Client: Let's start with the two chains. The target is a DUF5348 domain-containing protein from Candidatus Hakubella thermalkaliphila, possibly just one domain of it.
Target sequence: MMREGVLRYDADLDRWCYDEGDARESLYCGEVIAVRITDHFLWGRVEMDRRRDWYCIFRGKNETVVTLRKGNWYPARMKD
The binder is a nanobody, a single antibody domain, numbered straight along the chain rather than by an antibody scheme.
Starting binder sequence: EVQLVESGGGLVQAGGSLRLSCVASGIISSNQVMAWYRQPPGNERDWVATIFKSRTYYADSVKGRFTVSRDNAKNTLYLQMNSLEPEDTATYYCWDQFRDIWGQGTLVTVSS

Modelled complex:
């Protein structure tokens, strides 16, 4: 079953969260999520580096890495 | 090319209400993220509220007092502000994330 929400940065927690409005879940490295960066959803996983920068690493022949920008709200989907 | 114009700001006594409008010169849709931010005098711009489709999100400091809404037919984003406090004094900005554009702001002053 597919849930829909947003992937956003929570400054109070200093963590990225999956937020459905009535429920918010902190994300951990390796969690699988679909994210819309521009115009369609792509499946990937979230990861954090030693500087606490977060990335989404999308599946594919060559894994595409996109840095999550703290000011951006990304439409997102997760499986139950 | 697309511009956002905020209006509805002004001077209001504590406990009062204001409704801010943000009119876009282009088409907006429910599939776009839009938000309100505010910048208190001498401080950084703070997030206030976000809308995406039917979902609304609020900073803890305004939850229960402010309501964000959108009328896509009129290309307008609204912020209803109730139970205003002096700490709500700020310039309020509308943000269209898809286009990464901001309005020029509308000043809200809440007097005690």
């Amino acid at each position: 079953m597919m849930r829909e929400g947003v992937l956003r940065y929570d400054a109070d927690l200093d963590r990225w969260c999956y937020d459905e409005g009535d429920a918010r879940e902190s994300l951990y490295c390796g969690e699988v999520i679909a994210v819309r960066i521009t115009d369609h959803f792509l499946w990937g996983r979230v990861e954090m580096d030693r500087r606490r920068d977060w990335y989404c690493i999308f599946r594919g022949k060559n894994e595409t890495v996109v840095t999550l920008r703290k000011g951006n709200w990304y439409p997102a989907r997760m499986k139950d | 090319e697309v511009q956002l114009v905020e209006s509805g700001g002004g001077l209001v006594q504590a406990g009062g209400s204001l409704r801010l409008s943000c009119v876009a010169s282009g088409i907006i849709s429910s599939n776009q993220v839009m938000a309100w931010y505010r910048q208190p005098p001498g401080n950084e711009r703070d997030w206030v509220a976000t809308i995406f489709k039917s979902r609304t999100y609020y900073a803890d400091s305004v939850k229960g007092r402010f309501t964000v809404s959108r009328d896509n037919a009129k290309n307008t984003l609204y912020l209803q502000m109730n139970s205003l406090e002096p700490e709500d004094t700020a310039t309020y900005y509308c943000w269209d994330q898809f286009r990464d554009i901001w309005g020029q702001g509308t000043l809200v002053t809440v007097s005690s």
Where does it sit?

Consultant: On a face built from target strands and loops. The target's Trp73 is the most shared contact: binder residues Val33, Trp47, Thr50, Tyr57 and Gln97 all pack on it. Nearby, the target offers nonpolar Val6 and Pro75, acidic Glu4, Asp19 and Glu20, and basic Arg36. Binder Lys53 forms a salt bridge with Glu4, Arg55 hydrogen-bonds to the backbones of Glu4 and Glu20, and Asn31 hydrogen-bonds to Arg36. Everything we discuss, poses and rankings alike, is a structure prediction model's opinion of the interface; none of it was measured at a bench.

Client: The first candidate is Tyr57Lys + Gln97Arg. Is it predicted to be a worse binder than the starting design?

Consultant: Yes, it is predicted to bind worse, so the starting design remains the incumbent. Tyr57 packs on Val6, Asp19, Gly21 and Trp73 and hydrogen-bonds to the backbone of Asp19; Gln97 packs on Asn72 and Trp73 and hydrogen-bonds to Trp73's backbone. The model finds no dependable placement for the new pair, so their contacts can't be read. Losing an aromatic ring beside Trp73 may hurt, but the two mutations aren't separated.

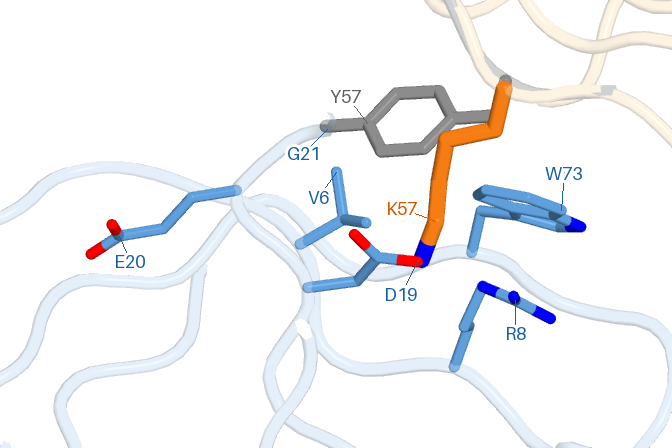
Tyr57Lys, with the old side chain in gray, the new one in orange, and target residues Val6, Asp19, Gly21 and Trp73 among those in blue. These views use one predicted model apiece and draw its polar contacts as dashes; some don't hold up in repeat predictions, and the text doesn't count them.

Client: Next, Phe52Tyr + Tyr57Gly. In terms of predicted binding, an improvement or a regression?

Consultant: A predicted improvement, and it becomes the incumbent. Tyr52 keeps Phe52's packing on Val6 and Pro75 and adds Trp73. Gly57 has no side chain to fill its spot, leaving only faint contact with Arg8 and Trp73. The whole pose shifts: Phe98 now packs on Arg36, Ile37 and Pro75, while Trp47 loses Trp73 and Lys53 loses its salt bridge with Glu4. With gains and losses mixed, the contacts don't say which mutation helps.

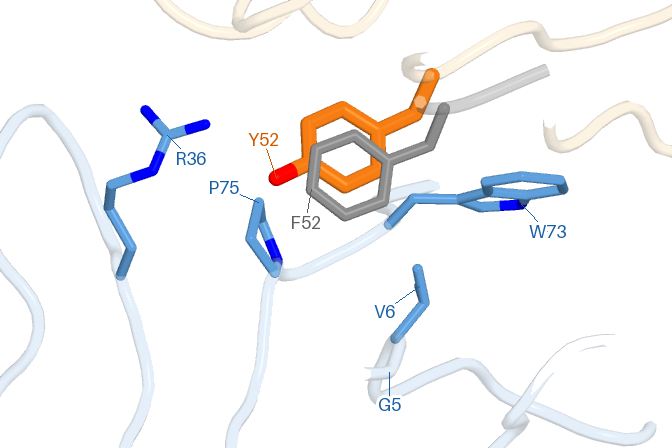
Phe52Tyr, shown with target residues Val6, Arg36, Trp73 and Pro75.

Client: Now Val33Ile + Gly57Phe on that incumbent. Rate it for predicted affinity: positive, negative or null?

Consultant: Positive, most likely, and it is carried forward. Ile33 packs on Pro75 as well as Trp73. Phe57 fills the space glycine left, packing on Val6, Asp19, Glu20, Gly21 and Trp73. The pose moves again: Trp47 returns to Trp73, Lys53 regains its salt bridge with Glu4, and Tyr52 hydrogen-bonds to Glu4, though Tyr52 leaves Trp73 and Phe98 leaves Arg36 and Ile37. More nonpolar surface against Val6, Trp73 and Pro75 is a plausible reason, but the credit stays shared.

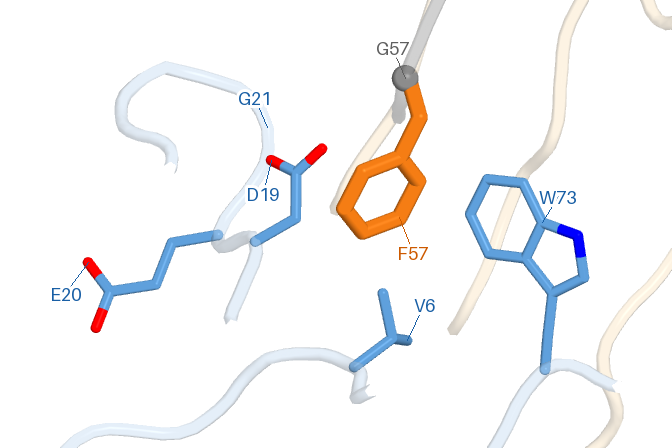
Gly57Phe, shown with target residues Val6, Asp19, Glu20, Gly21 and Trp73.

Client: A single mutation, Asn31Asp. Is it a worse binder than the incumbent, as predicted?

Consultant: No, it is predicted to bind about the same, and the incumbent keeps Asn31. The backbone at position 31 hydrogen-bonds to the target's Arg36 either way, and the new acidic side chain adds a salt bridge to that arginine. Opposite charges make this a sensible pairing, yet the contacts don't explain why it brings no predicted gain.

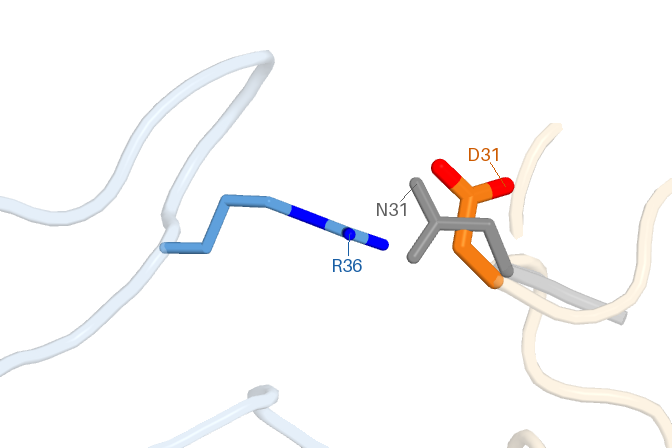
Asn31Asp, shown with target residue Arg36.

Client: Phe57His, also alone. Improvement or regression?

Consultant: A regression, and a large one by prediction; the incumbent stands. His57 still packs on Asp19, Glu20, Gly21 and Trp73, and it gains a hydrogen bond to Asp19. What it loses is Phe57's packing on Val6. A likely reason is that histidine's smaller, more polar ring suits this partly nonpolar spot less well, and the new hydrogen bond doesn't make up for it.

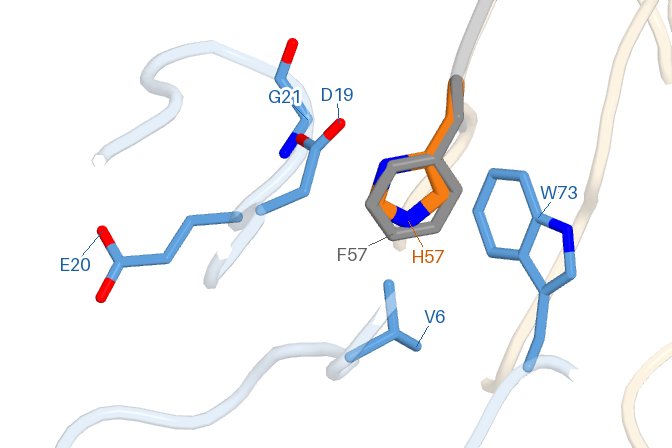
Phe57His, shown with target residues Val6, Asp19, Glu20, Gly21 and Trp73.

Client: Thr50Val. Positive, negative or null for predicted affinity?

Consultant: Positive, most likely, so Val50 joins the incumbent. Both side chains pack on the target's Trp73, and no other contact change stands out. The two are similar in size, but valine has a methyl group where threonine has a hydroxyl. The inference is that a fully nonpolar side chain is the better match for tryptophan here. Because this mutation is alone, the predicted gain belongs to it.

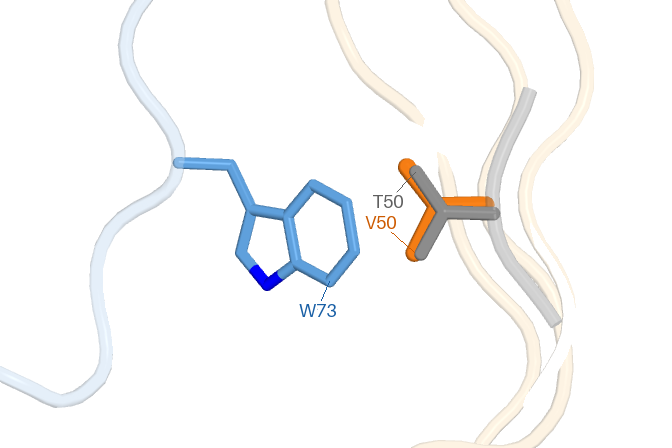
Thr50Val, shown with target residue Trp73.

Client: Then Arg55Lys + Phe57Trp. Does it come out a worse binder than the incumbent?

Consultant: Yes, it is predicted to bind worse, and the incumbent is unchanged. Trp57 keeps all of Phe57's packing and adds hydrogen bonds to Asp19, both backbone and side chain. Lys55 keeps a hydrogen bond to Glu20's backbone but loses Arg55's contacts with Glu4. Elsewhere, Asn31's side chain drops its hydrogen bond to Arg36, and Trp47 no longer packs on Arg8. Those losses may outweigh the gains, but the pair can't be split.

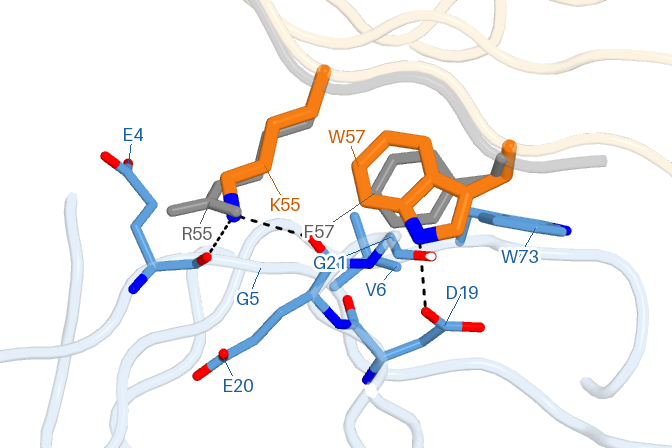
Phe57Trp + Arg55Lys, shown with target residues Glu4, Val6, Asp19, Glu20, Gly21 and Trp73.

Client: The same lysine at 55 with a different partner: Arg55Lys + Phe57Lys. Improvement or regression?

Consultant: A regression, predicted to be far worse than the incumbent, which stays. The model offers no trustworthy position for either lysine, so there are no new contacts to describe. Arg55Lys is common to this candidate and the last, which suggests that lysine at 57 is harder to accept than tryptophan. A charged, non-aromatic chain is a poor substitute for Phe57's ring against Val6 and Trp73, even with acidic Asp19 and Glu20 close by.

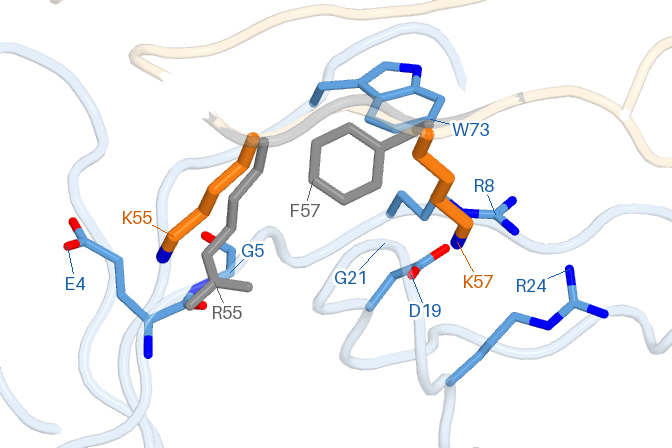
Phe57Lys + Arg55Lys, shown with target residues Glu4, Asp19, Gly21 and Trp73.

Client: Ile33Ala + Thr56Ile. How would you rate that for predicted affinity?

Consultant: Negative, most likely, and strongly so; the incumbent holds. Ile33 packs on the target's Trp73 and Pro75, whereas Thr56 makes only slight contact with Gly21. No reliable pose emerges for the replacements. Alanine is much smaller than isoleucine, so lost packing on Trp73 and Pro75 is a reasonable suspicion, but Thr56Ile could also contribute.

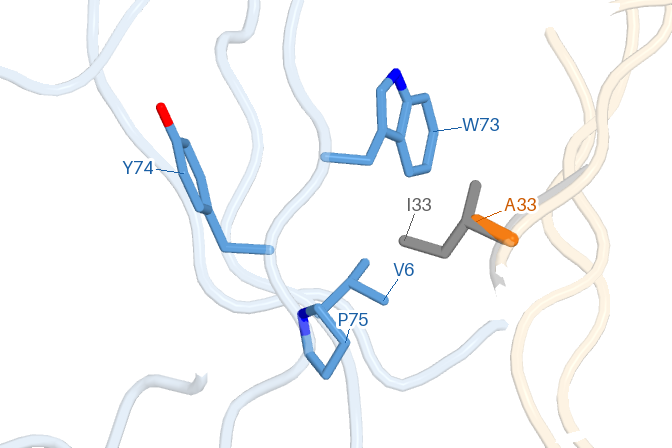
Ile33Ala, shown with target residues Val6, Trp73, Tyr74 and Pro75.

Client: Val50Trp + Thr56His. Is this one worse than the incumbent?

Consultant: Yes, it is predicted to bind far worse, and the incumbent remains. Val50 is the side chain that packs on Trp73; Thr56 still contributes little. Again the model commits to no clear arrangement for the new residues. Tryptophan is far bulkier than valine and may not fit where valine does, though the histidine at 56 keeps that from being a clean test.

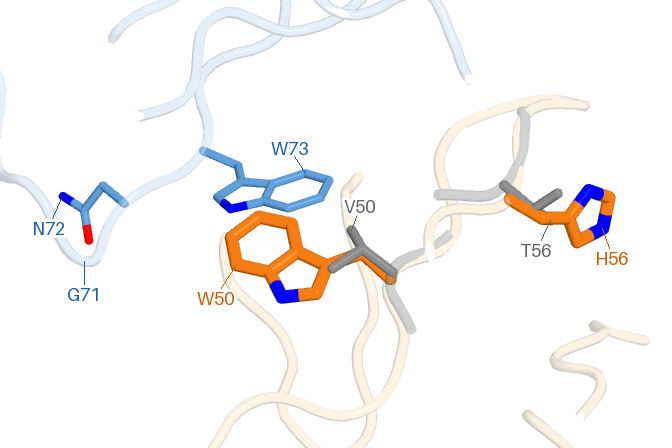
Val50Trp + Thr56His, shown with target residues Gly71, Asn72 and Trp73.

Client: Ile33Phe + Val50Asp. Improvement or regression?

Consultant: A regression, and a large one by prediction, so nothing changes in the incumbent. Both positions pack on Trp73, and Ile33 also reaches Pro75. Neither new side chain is placed with confidence. Aspartate puts a charge where a nonpolar side chain met tryptophan, which is a likely problem; whether phenylalanine at 33 also harms can't be told from this pair.

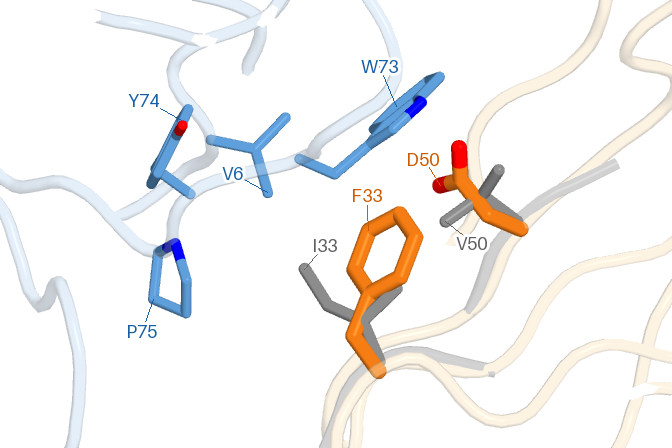
Ile33Phe + Val50Asp, shown with target residues Val6, Trp73, Tyr74 and Pro75.

Client: Asn31Glu + Arg55Ile. Positive, negative or null?

Consultant: Positive, most likely, and both mutations enter the incumbent. Glu31 keeps the backbone hydrogen bond to the target's Arg36 and exchanges Asn31's side-chain hydrogen bond for a salt bridge. Ile55 still packs on Glu4 but gives up Arg55's packing on Glu20 and its hydrogen bonds to the backbones of Glu4 and Glu20. The opposite charges at 31 and Arg36 may help, yet Asn31Asp made a similar salt bridge without a predicted gain, so the credit remains open.

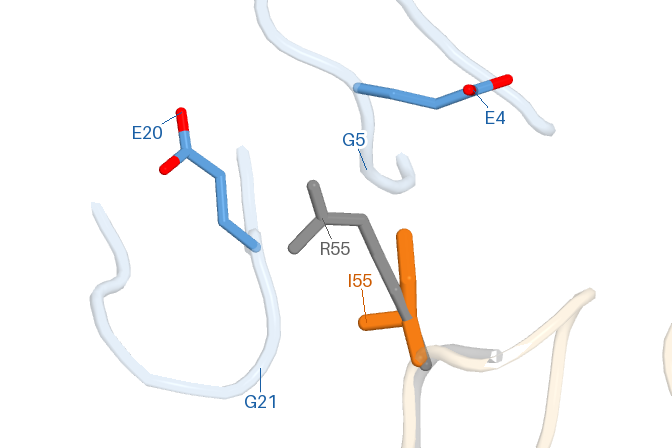
Arg55Ile, shown with target residues Glu4, Gly5, Glu20 and Gly21.

Client: Ile55Pro, on its own. Worse than this new incumbent?

Consultant: Yes, it is predicted to bind far worse, and Ile55 stays. Pro55 holds no lasting contact with the target, and neighbouring Tyr52 and Lys53 also stop packing on Glu4. Proline is nonpolar too, so polarity alone doesn't account for the drop; the lost packing around Glu4 is the likelier clue.

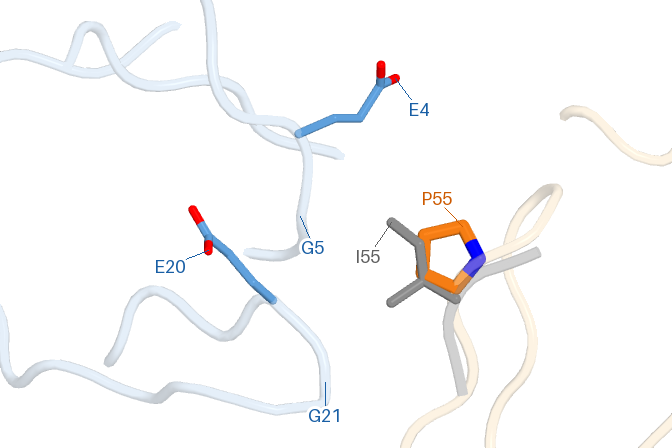
Ile55Pro, shown with target residues Glu4, Gly5, Glu20 and Gly21.

Client: Glu31Pro + Tyr52Arg. An improvement or a regression?

Consultant: A regression, predicted to be large; the incumbent is kept. Pro31 retains the backbone hydrogen bond to Arg36 but not the salt bridge. Arg52 gains a salt bridge with Glu4 and still packs on Pro75, but it loses Tyr52's packing on Val6 and sits near the target's Arg36, a like charge. Lys53 also stops packing on Glu4. Removing a negative charge and adding a positive one near Arg36 is a plausible cause, shared between the two mutations.

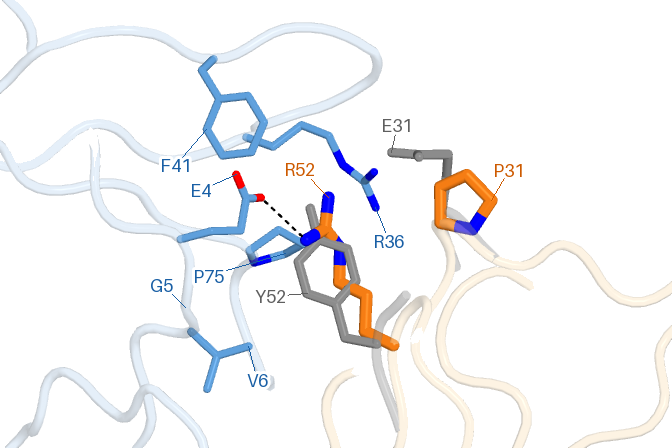
Tyr52Arg + Glu31Pro, shown with target residues Glu4, Val6, Arg36 and Pro75.

Client: Ile33Val + Lys53Arg. How does that rate for predicted affinity?

Consultant: Null, most likely, so the incumbent keeps Ile33 and Lys53. Val33 packs on Pro75 but no longer on Trp73. Arg53 preserves the salt bridge with Glu4, with basic Arg36 and Arg77 nearby. Trp47 loses Arg8, and Tyr52 loses both its hydrogen bond to and its packing on Glu4. The contacts alone would suggest a cost, and they don't explain why none is predicted. Both swaps do preserve the general character of the side chain.

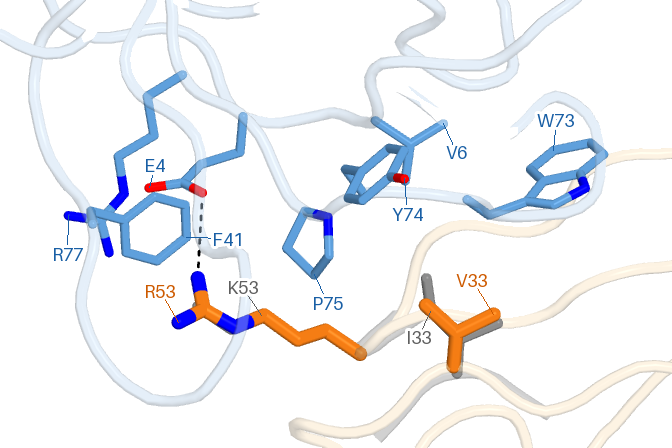
Lys53Arg + Ile33Val, shown with target residues Glu4, Trp73, Pro75 and Arg77.

Client: Glu31Arg + Tyr52His. Is it a worse binder than the incumbent?

Consultant: Yes, far worse by prediction, and the incumbent stands. Arg31 keeps the backbone hydrogen bond to Arg36 and gains one to the backbone of Asp39, but its side chain now brings like charge to Arg36. His52 packs only on Pro75, losing Tyr52's contacts with Glu4 and Val6, and Lys53 stops packing on Glu4. Charge repulsion at Arg36 and the smaller ring at 52 may both matter; the pair doesn't rank them.

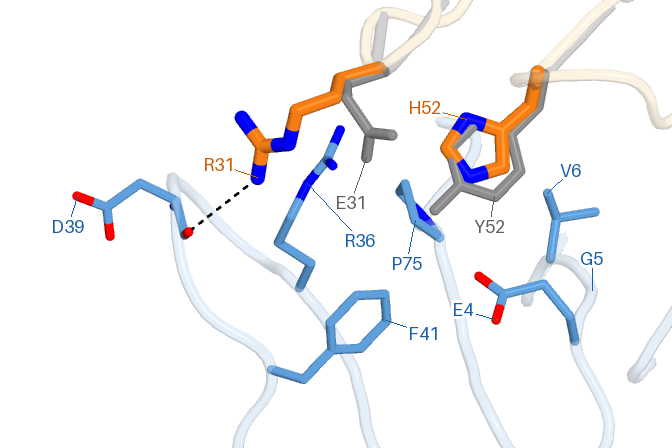
Tyr52His + Glu31Arg, shown with target residues Glu4, Val6, Arg36, Asp39 and Pro75.

Client: And Ile33Leu + Phe57Trp?

Consultant: A regression against the incumbent, again predicted to be large, so the incumbent is retained. Leu33 keeps Trp73 but loses Pro75. Trp57 keeps Phe57's packing, adds Gly5, and hydrogen-bonds to Asp19's backbone and side chain. Meanwhile Trp47 loses Arg8, and Tyr52 loses its hydrogen bond to Glu4 and its packing on Val6. Trp57's larger size may disturb its neighbours, but Ile33Leu could be responsible too.

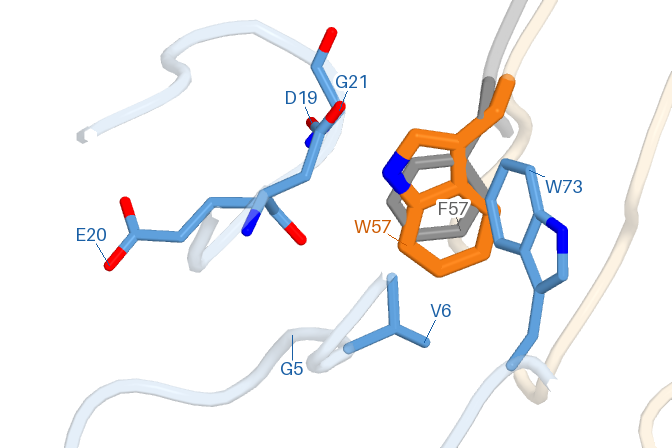
Phe57Trp, shown with target residues Gly5, Val6, Asp19, Glu20, Gly21 and Trp73.

Client: So which design finishes on top?

Consultant: The incumbent from Asn31Glu + Arg55Ile. Relative to the start it carries Asn31Glu, Val33Ile, Thr50Val, Phe52Tyr, Arg55Ile and Tyr57Phe. It is predicted to bind far better than the starting design, with moderate confidence in the modelled interface.
Final binder sequence: EVQLVESGGGLVQAGGSLRLSCVASGIISSEQIMAWYRQPPGNERDWVAVIYKSITFYADSVKGRFTVSRDNAKNTLYLQMNSLEPEDTATYYCWDQFRDIWGQGTLVTVSS

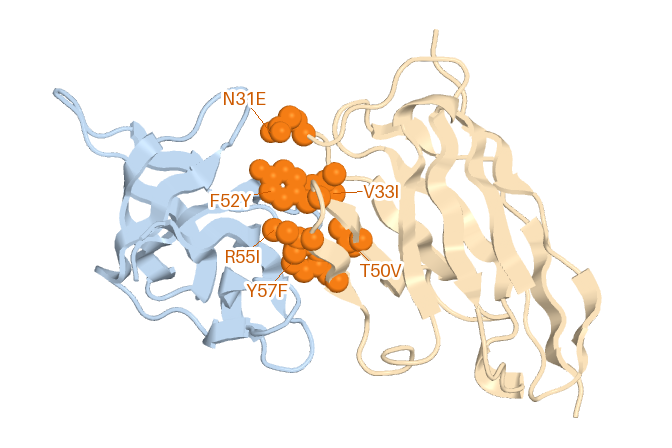
The whole final complex, with the target in pale blue, the binder in pale orange, and the side chains that differ from the start as orange spheres.

Client: What does this target want from a binder, then?

Consultant: The predictions favor a nonpolar core around the target's Trp73, with matched charges at its edges. At 50, a small nonpolar side chain is the clearest lesson: valine beats threonine on its own, while tryptophan and aspartate fail in pairs. At 57, phenylalanine is the best choice seen. Histidine fails alone, lysine fails in two pairs, and tryptophan loses in two pairs despite extra hydrogen bonds, so more contacts don't guarantee a better prediction.

At 33, isoleucine works and valine appears tolerated; alanine, phenylalanine and leucine all sit in losing pairs. At 52, tyrosine serves Glu4, Val6 and Pro75, and arginine and histidine each accompany large losses. At 55, isoleucine is favored in its pair and proline is clearly disfavored.

For charge, keep a basic residue at 53 facing Glu4; lysine and arginine look interchangeable, though that test was paired. At 31, facing Arg36, an acidic residue is reasonable but its benefit is unproven, and arginine there is best avoided. Trp47 and Gln97 also touch Trp73; Trp47 was never varied, and Gln97 only in a losing pair, so keeping both is the cautious course.